The target is a response regulator from Gracilimonas, or possibly one domain of that protein, and the binder is a 69-residue minibinder.

Target sequence: MMSSKPVILYIDDEHINLFLFGRLMDKYFEVLTASSGPEGLRKLDEHPEIKVVITDLRMPKMDGLEFVEKAKSKFNDRPYLILSGFEKSDEVKEAIDEGLVQEYIQKPYSSEVVANRILESIPS

Starting binder: MSKEEKLKKRAKKLAKAAKKERKKYIKEMGKDITLAEFLLKVIKSARLMGIDLHKPFWKEVKKEIKKEQ

A model of the two together, with the target as the first chain:
Amino acid sequence: MMSSKPVILYIDDEHINLFLFGRLMDKYFEVLTASSGPEGLRKLDEHPEIKVVITDLRMPKMDGLEFVEKAKSKFNDRPYLILSGFEKSDEVKEAIDEGLVQEYIQKPYSSEVVANRILESIPS
Amino acid sequence: MSKEEKLKKRAKKLAKAAKKERKKYIKEMGKDITLAEFLLKVIKSARLMGIDLHKPFWKEVKKEIKKEQ
């Protein structure tokens, strides 16, 4: 029996980022996307099968940390990761220390490395 | 299928998807953009995301895009 691909949600306000992430990750995951924090919350409500949530940090109106705070208040049974090309701020470090954000992925080396980090975040 | 054939197949799939996505981008942004220009935006976005742009794959994607212009 072959296992199905895990369902993940990626949130990023840049259309091209959503397209690229989906195309690079679709051989590892079933990828759902959202272009804003509110859309991400709606997707979580509609799709209980989502195993991992990955969000960009810098987004207009509702940034990645605010999104995770709101999402985890309703959907606290799955990991939340931040994917960013920037160094961790003190605020992000604090969110990791408090368990709000499970991992901050900075400058992934390849799509395989990023995929493995996401896979490793899924609880057994 | 050889590694080279698998690479070309993946590149063709991405090029086809990029063509569809470009049409969506033009509609949403209200600006005309060539497929080559759109692909350059995708490559720049990948670089900003820190995703490794494996040279042979992206070379094949660019090749497939040029065939259709």

The site includes a largely hydrophobic helical stretch of the target, from H15 to M25, and a loop, K107 to S110, that leads into another helix at S111. All structures and effects on binding described here come from computation, not measurement. Each mutant is compared with the best design so far, called the template. Mutations are always in the binder, and target residues are identified as such.

## Mutant 1: the loop

I51→L and D52→H alter the loop after the binder's second helix. I51 packs against target L24, while D52 grazes target Y109 and S110. The mutant scores about level with the template, which is retained. L51 keeps the same partner and H52 finds no steady one, so the interface changes little.

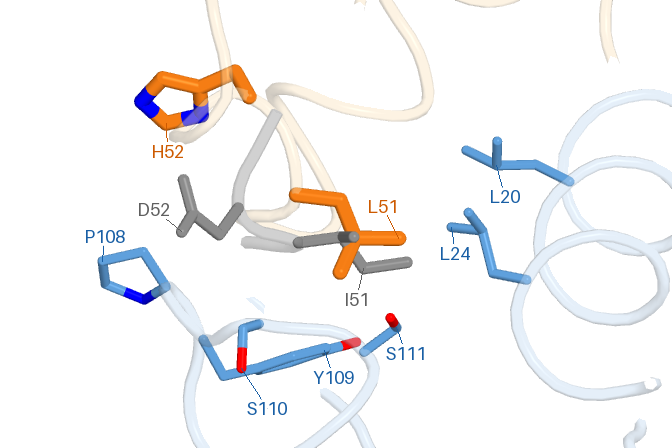
I51→L and D52→H near target L24, Y109 and S110, with old side chains gray, new ones orange and target residues blue. Only one of the repeated predictions is pictured each time, with dashes for its possible hydrogen bonds; a bond that most other predictions lack is treated as absent in the text.

## Mutant 2: the first helix

R10→Q replaces a residue with no stable target contact, and Y25→D replaces a ring resting on target I16. The calculation disfavors the pair. No reliable pose emerges, but a carboxylate is plausibly a poor neighbor for isoleucine.

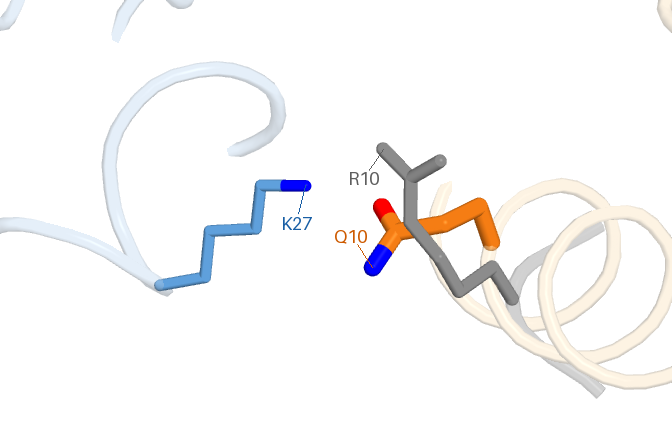
R10→Q, overlaid on the template's pose, with target K27.

## Mutant 3: two alanines

A17→T and A46→G change one alanine that packs against target F19 and another that brushes target L20. This mutant comes out behind in the prediction, with its placement uncertain. Threonine and glycine both form helices less readily than alanine, which may contribute.

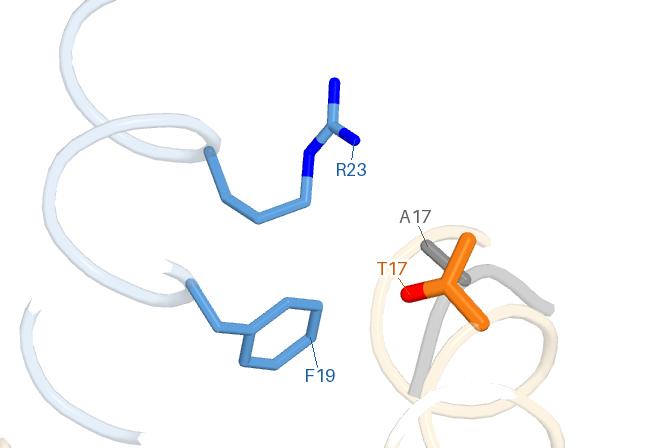
A17→T beside target F19 and R23.

## Mutant 4: added bulk

V42→Y enlarges a second-helix residue lying against target I16. G50→I adds a side chain where the loop skims target K107, P108 and Y109. The result scores below the template and has no dependable pose. Tyrosine may crowd the helix contact, or branched isoleucine may strain the loop.

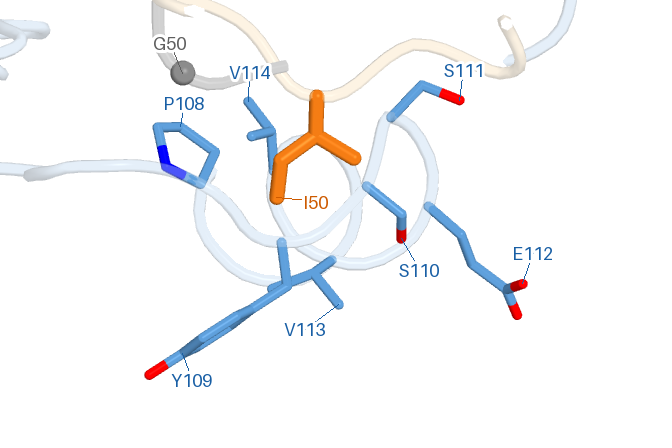
G50→I, overlaid on the template's pose, with target residues P108 to V114.

## Mutant 5: positions 21 and 49

E21→R reverses a charge next to target F19, and M49→L shortens a side chain touching target N17, L20 and F21. The prediction puts this combination behind, without settling on a pose. Leucine may lack methionine's flexible reach, though the charge reversal could equally be responsible.

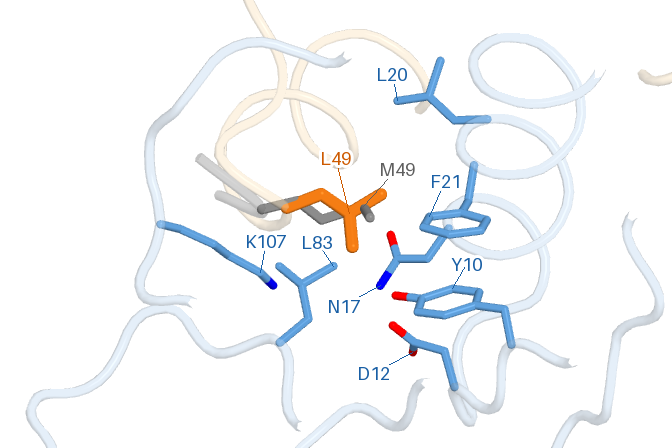
M49→L among target N17, L20 and F21.

## Mutant 6: positions 18 and 51

A18→T changes a residue at the edge of target F19, and I51→F puts a ring in place of the isoleucine on target L24. The mutant scores far above the template and replaces it.

T18 remains peripheral, whereas F51 reaches target L24, M25, L83, S111 and V114. Filling this mostly hydrophobic patch is the likelier source of the gain, although the mutations are not tested separately. Binder A17 also picks up target R23 and binder M49 picks up target Y10, while binder V42 leaves target I16.

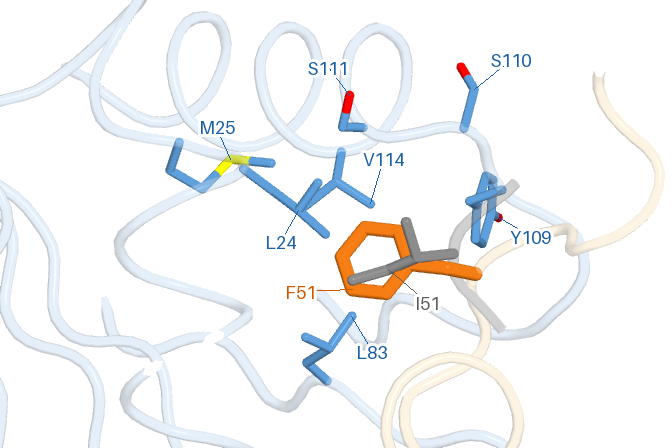
I51→F with target L24, M25, L83 and V114.

## Mutant 7: neighboring loop positions

G50→Y replaces a glycine that only skirts target G85, K107 and P108. F51→T removes the ring from the patch around target L24 and M25. The calculation favors this mutant, and it becomes the template.

The pose shifts. Y50 now lies against target L24, Y109 and S111. T51 packs against target P108 and Y109, pairs backbone to backbone with Y109, and hydrogen-bonds to the backbone of S110. The two mutations appear to cooperate, with tyrosine taking over hydrophobic packing while threonine fastens the loops together.

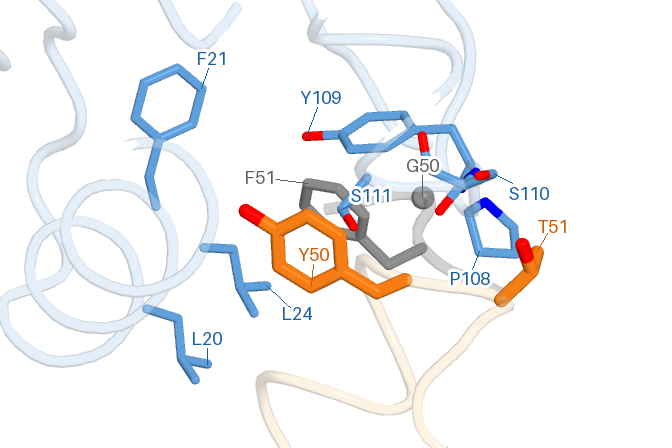
G50→Y and F51→T near target L24, P108, Y109 and S110.

## Mutant 8: positions 50 and 52

Y50→G removes the ring from target L24, Y109 and S111. D52→E lengthens an aspartate that now packs against target S110 and S111 and hydrogen-bonds to the side chain and backbone of S111. This mutant falls far behind in the prediction.

G50 makes only glancing contact, and E52 keeps a hydrogen bond to target S111 but loses the one to its backbone. Both losses probably loosen the loop, and a new hydrogen bond from binder E28 to target H15 does not make up for them.

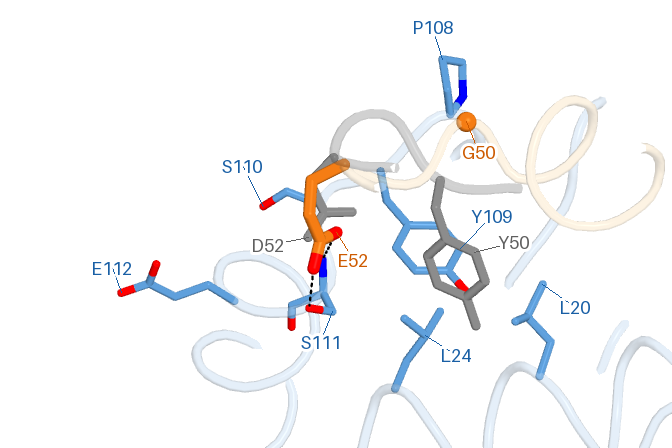
Y50→G and D52→E near target L24, Y109 and S111.

## Mutant 9: one change in each helix

A15→G affects a residue without a steady target partner, and S45→F enlarges one that lightly touches target I16, N17 and L20. The mutant comes out ahead in the prediction and is adopted as the template. G15 still has no partner, but F45 packs against target E14 and I16. The ring probably buries surface that serine was too small to cover.

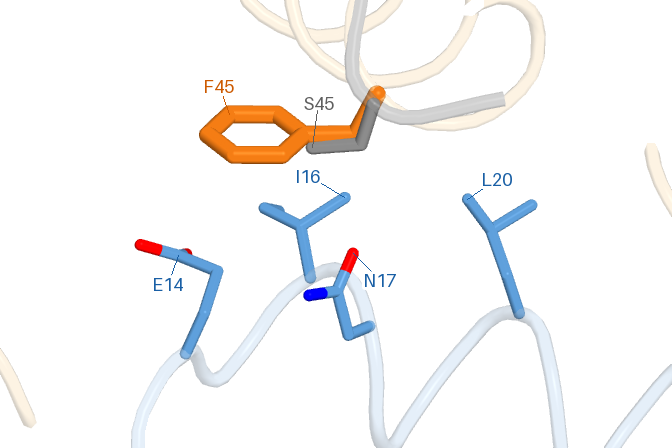
S45→F beside target E14 and I16.

## Mutant 10: two polar residues

R10→K replaces an arginine that now hydrogen-bonds to target S111. D52→S replaces the aspartate bonded to both target S110 and S111. The calculation strongly disfavors the mutant and yields no trustworthy pose. Aspartate is well suited to accepting hydrogen bonds at the start of a helix, where target S111 sits, and serine may be unable to reproduce them.

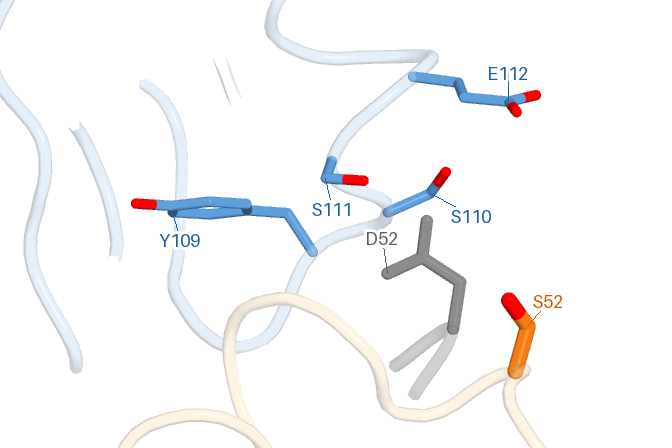
D52→S, overlaid on the template's pose, near target S110 and S111.

## Mutant 11: positions 48 and 52

L48→F enlarges a residue that grazes target K107 and P108, while D52→L changes the partner of target S110 and S111. The score lands far below the template's, and the binding mode is unresolved. Leucine's side chain cannot hydrogen-bond, so it would probably leave these polar groups unsatisfied.

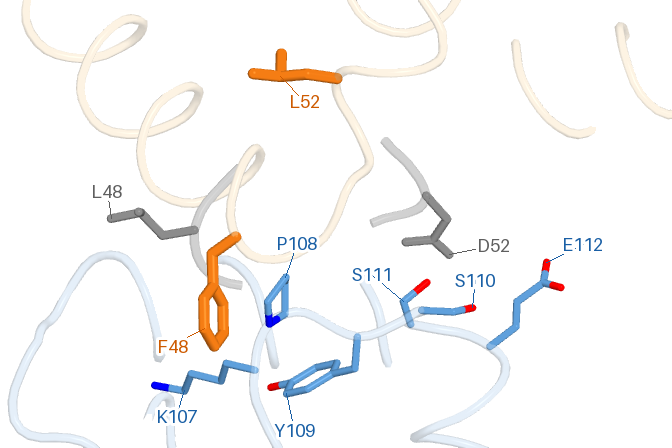
D52→L and L48→F, overlaid on the template's pose, along target K107 to E112.

## Mutant 12: prolines

L14→P replaces a leucine lying on target F19 and R23, and F45→P replaces the ring on target E14 and I16. The prediction places this mutant far behind, with no credible pose. Proline lacks the backbone NH that a helix needs, so both helices may distort as well as lose packing.

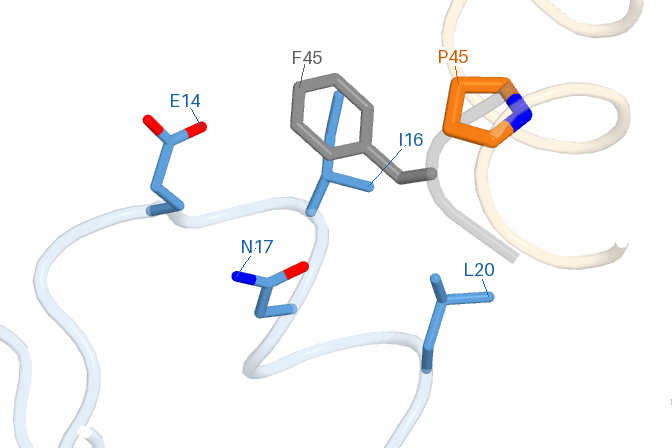
F45→P near target E14 and I16.

## Mutant 13: positions 50 and 51

Y50→G takes the ring off target L24, Y109 and S111, and T51→I replaces the threonine bonded to target Y109 and S110. Together they score far below the template and give no settled pose. These are the starting residues, so reverting them presumably undoes the aromatic packing and the loop pairing at once.

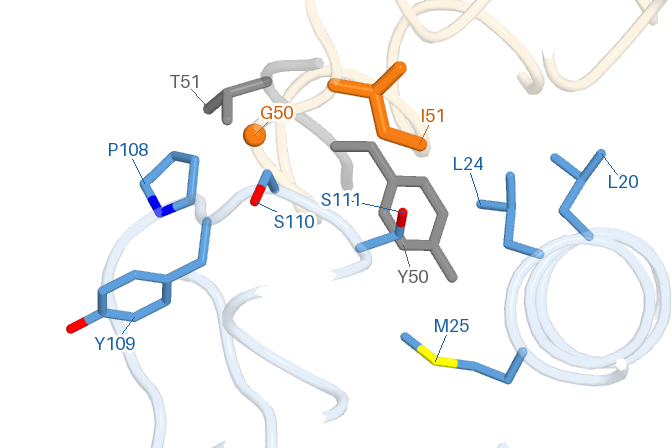
Y50→G and T51→I near target L24, Y109 and S110.

## Mutant 14: around target F19

L14→E puts a charge in place of the leucine on target F19 and R23. V42→W greatly enlarges the valine now against target F19 and L20. The pair is heavily disfavored by the calculation, and its position on the target is unclear. As with tyrosine earlier, a large ring may not fit at position 42, and glutamate would be a poor cover for phenylalanine.

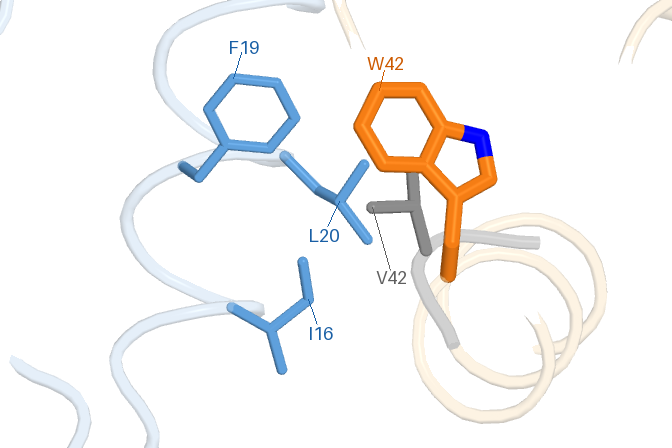
V42→W beside target I16, F19 and L20.

## Mutant 15: two tyrosines

Y25→F changes a residue that no longer has a steady target contact, and Y50→K changes the one on target L24, Y109 and S111. The mutant comes out well behind in the prediction.

In a shifted pose, F25 packs against target H15, I16 and F19, but K50 reaches only target P108. Binder L14 and A17 both leave target F19. Binder E21 gains a salt bridge to target R23, while binder K24 comes close to that same positive charge. Losing the ring at position 50 may be what lets the binder slide.

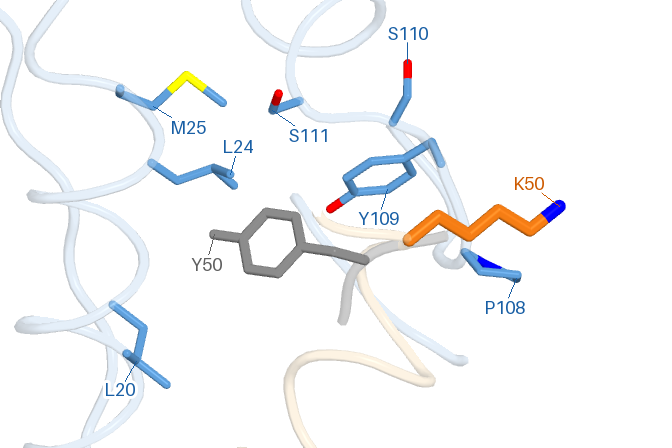
Y50→K near target L24, P108 and Y109.

## Mutant 16: positions 14 and 52

L14→Y introduces a ring where leucine meets target F19 and R23. D52→L removes the carboxylate from target S110 and S111. This mutant scores far below the template, without a well-defined pose. It shares D52→L with mutant 11, which points toward the lost hydrogen bonds and leaves the tyrosine's own effect unknown.

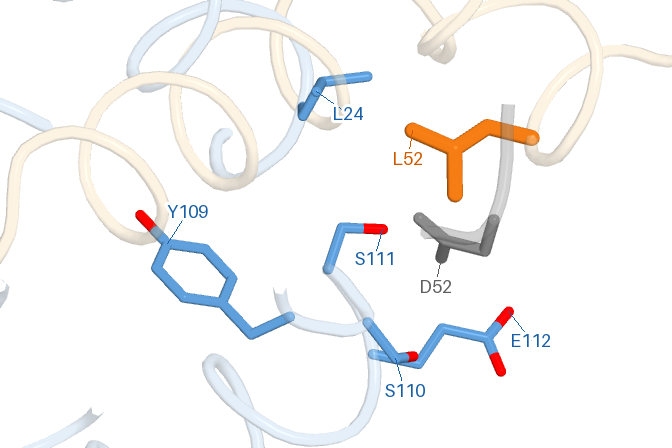
D52→L, overlaid on the template's pose, near target Y109, S110 and S111.

## Mutant 17: the second helix

F38→N replaces a ring that just reaches target I16, and F45→L shrinks the one packed on target E14 and I16. The calculation disfavors this mutant by a wide margin and cannot place it with confidence. Leucine may cover too little surface, or asparagine may destabilize the binder's own fold.

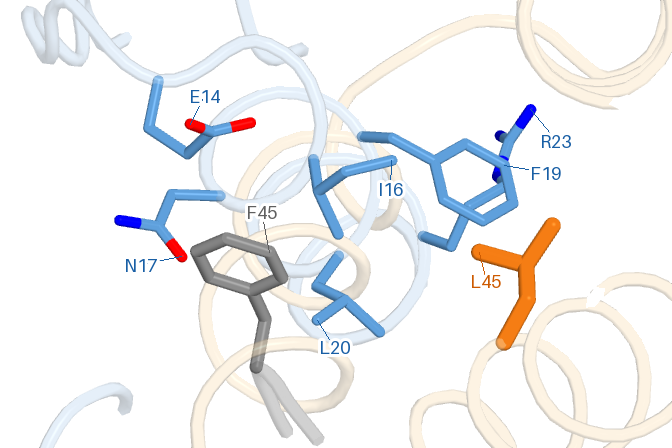
F45→L, overlaid on the template's pose, near target E14 and I16.

## Mutant 18: positions 48 and 50

L48→F changes the leucine skimming target K107 and P108, and Y50→Q replaces the ring on target L24, Y109 and S111. The mutant trails far behind in the prediction.

F48 packs against target K107, and Q50 makes backbone hydrogen bonds with target Y109 and S111. However, the pose shifts, and binder L14 and A17 again leave target F19. The resemblance to mutant 15 suggests that the tyrosine helps hold the whole binder in register.

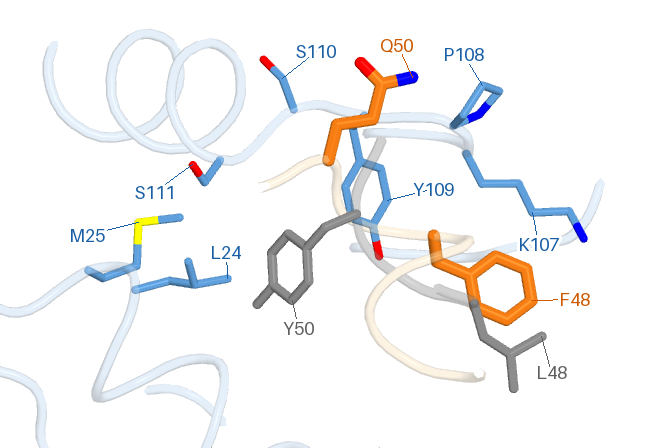
Y50→Q and L48→F near target L24, K107, Y109 and S111.

## What the predictions favor

The best design is mutant 9, which carries A15→G, A18→T, S45→F, G50→Y and I51→T. It scores far above the starting binder and has a confidently predicted interface.

Final binder: MSKEEKLKKRAKKLGKATKKERKKYIKEMGKDITLAEFLLKVIKFARLMYTDLHKPFWKEVKKEIKKEQ

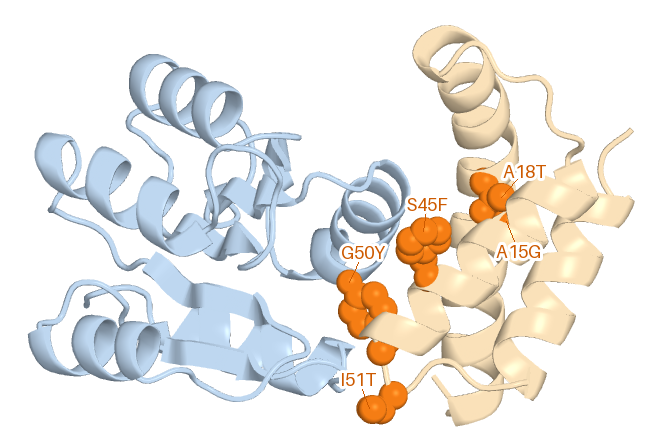
The final complex, with the target pale blue, the binder pale orange and side chains that differ from the start as orange spheres.

Along the target's helix, the predictions favor close, mostly hydrophobic packing. Binder L14 and A17 cover target F19 and R23, compact V42 and A46 meet target L20, and aromatic F45 covers target E14 and I16.

At the target's loop, they favor a ring followed by short polar side chains. Binder Y50 packs against target L24 and Y109, binder M49 and T51 pair with the backbone of target Y109, and binder D52 hydrogen-bonds to target S110 and S111. Binder R10 adds another bond to target S111.

The changes to avoid are helix prolines, large rings at position 42, and replacement of Y50 or D52 once the loops are paired. Because every mutant carries two mutations, these preferences for individual positions remain inferences.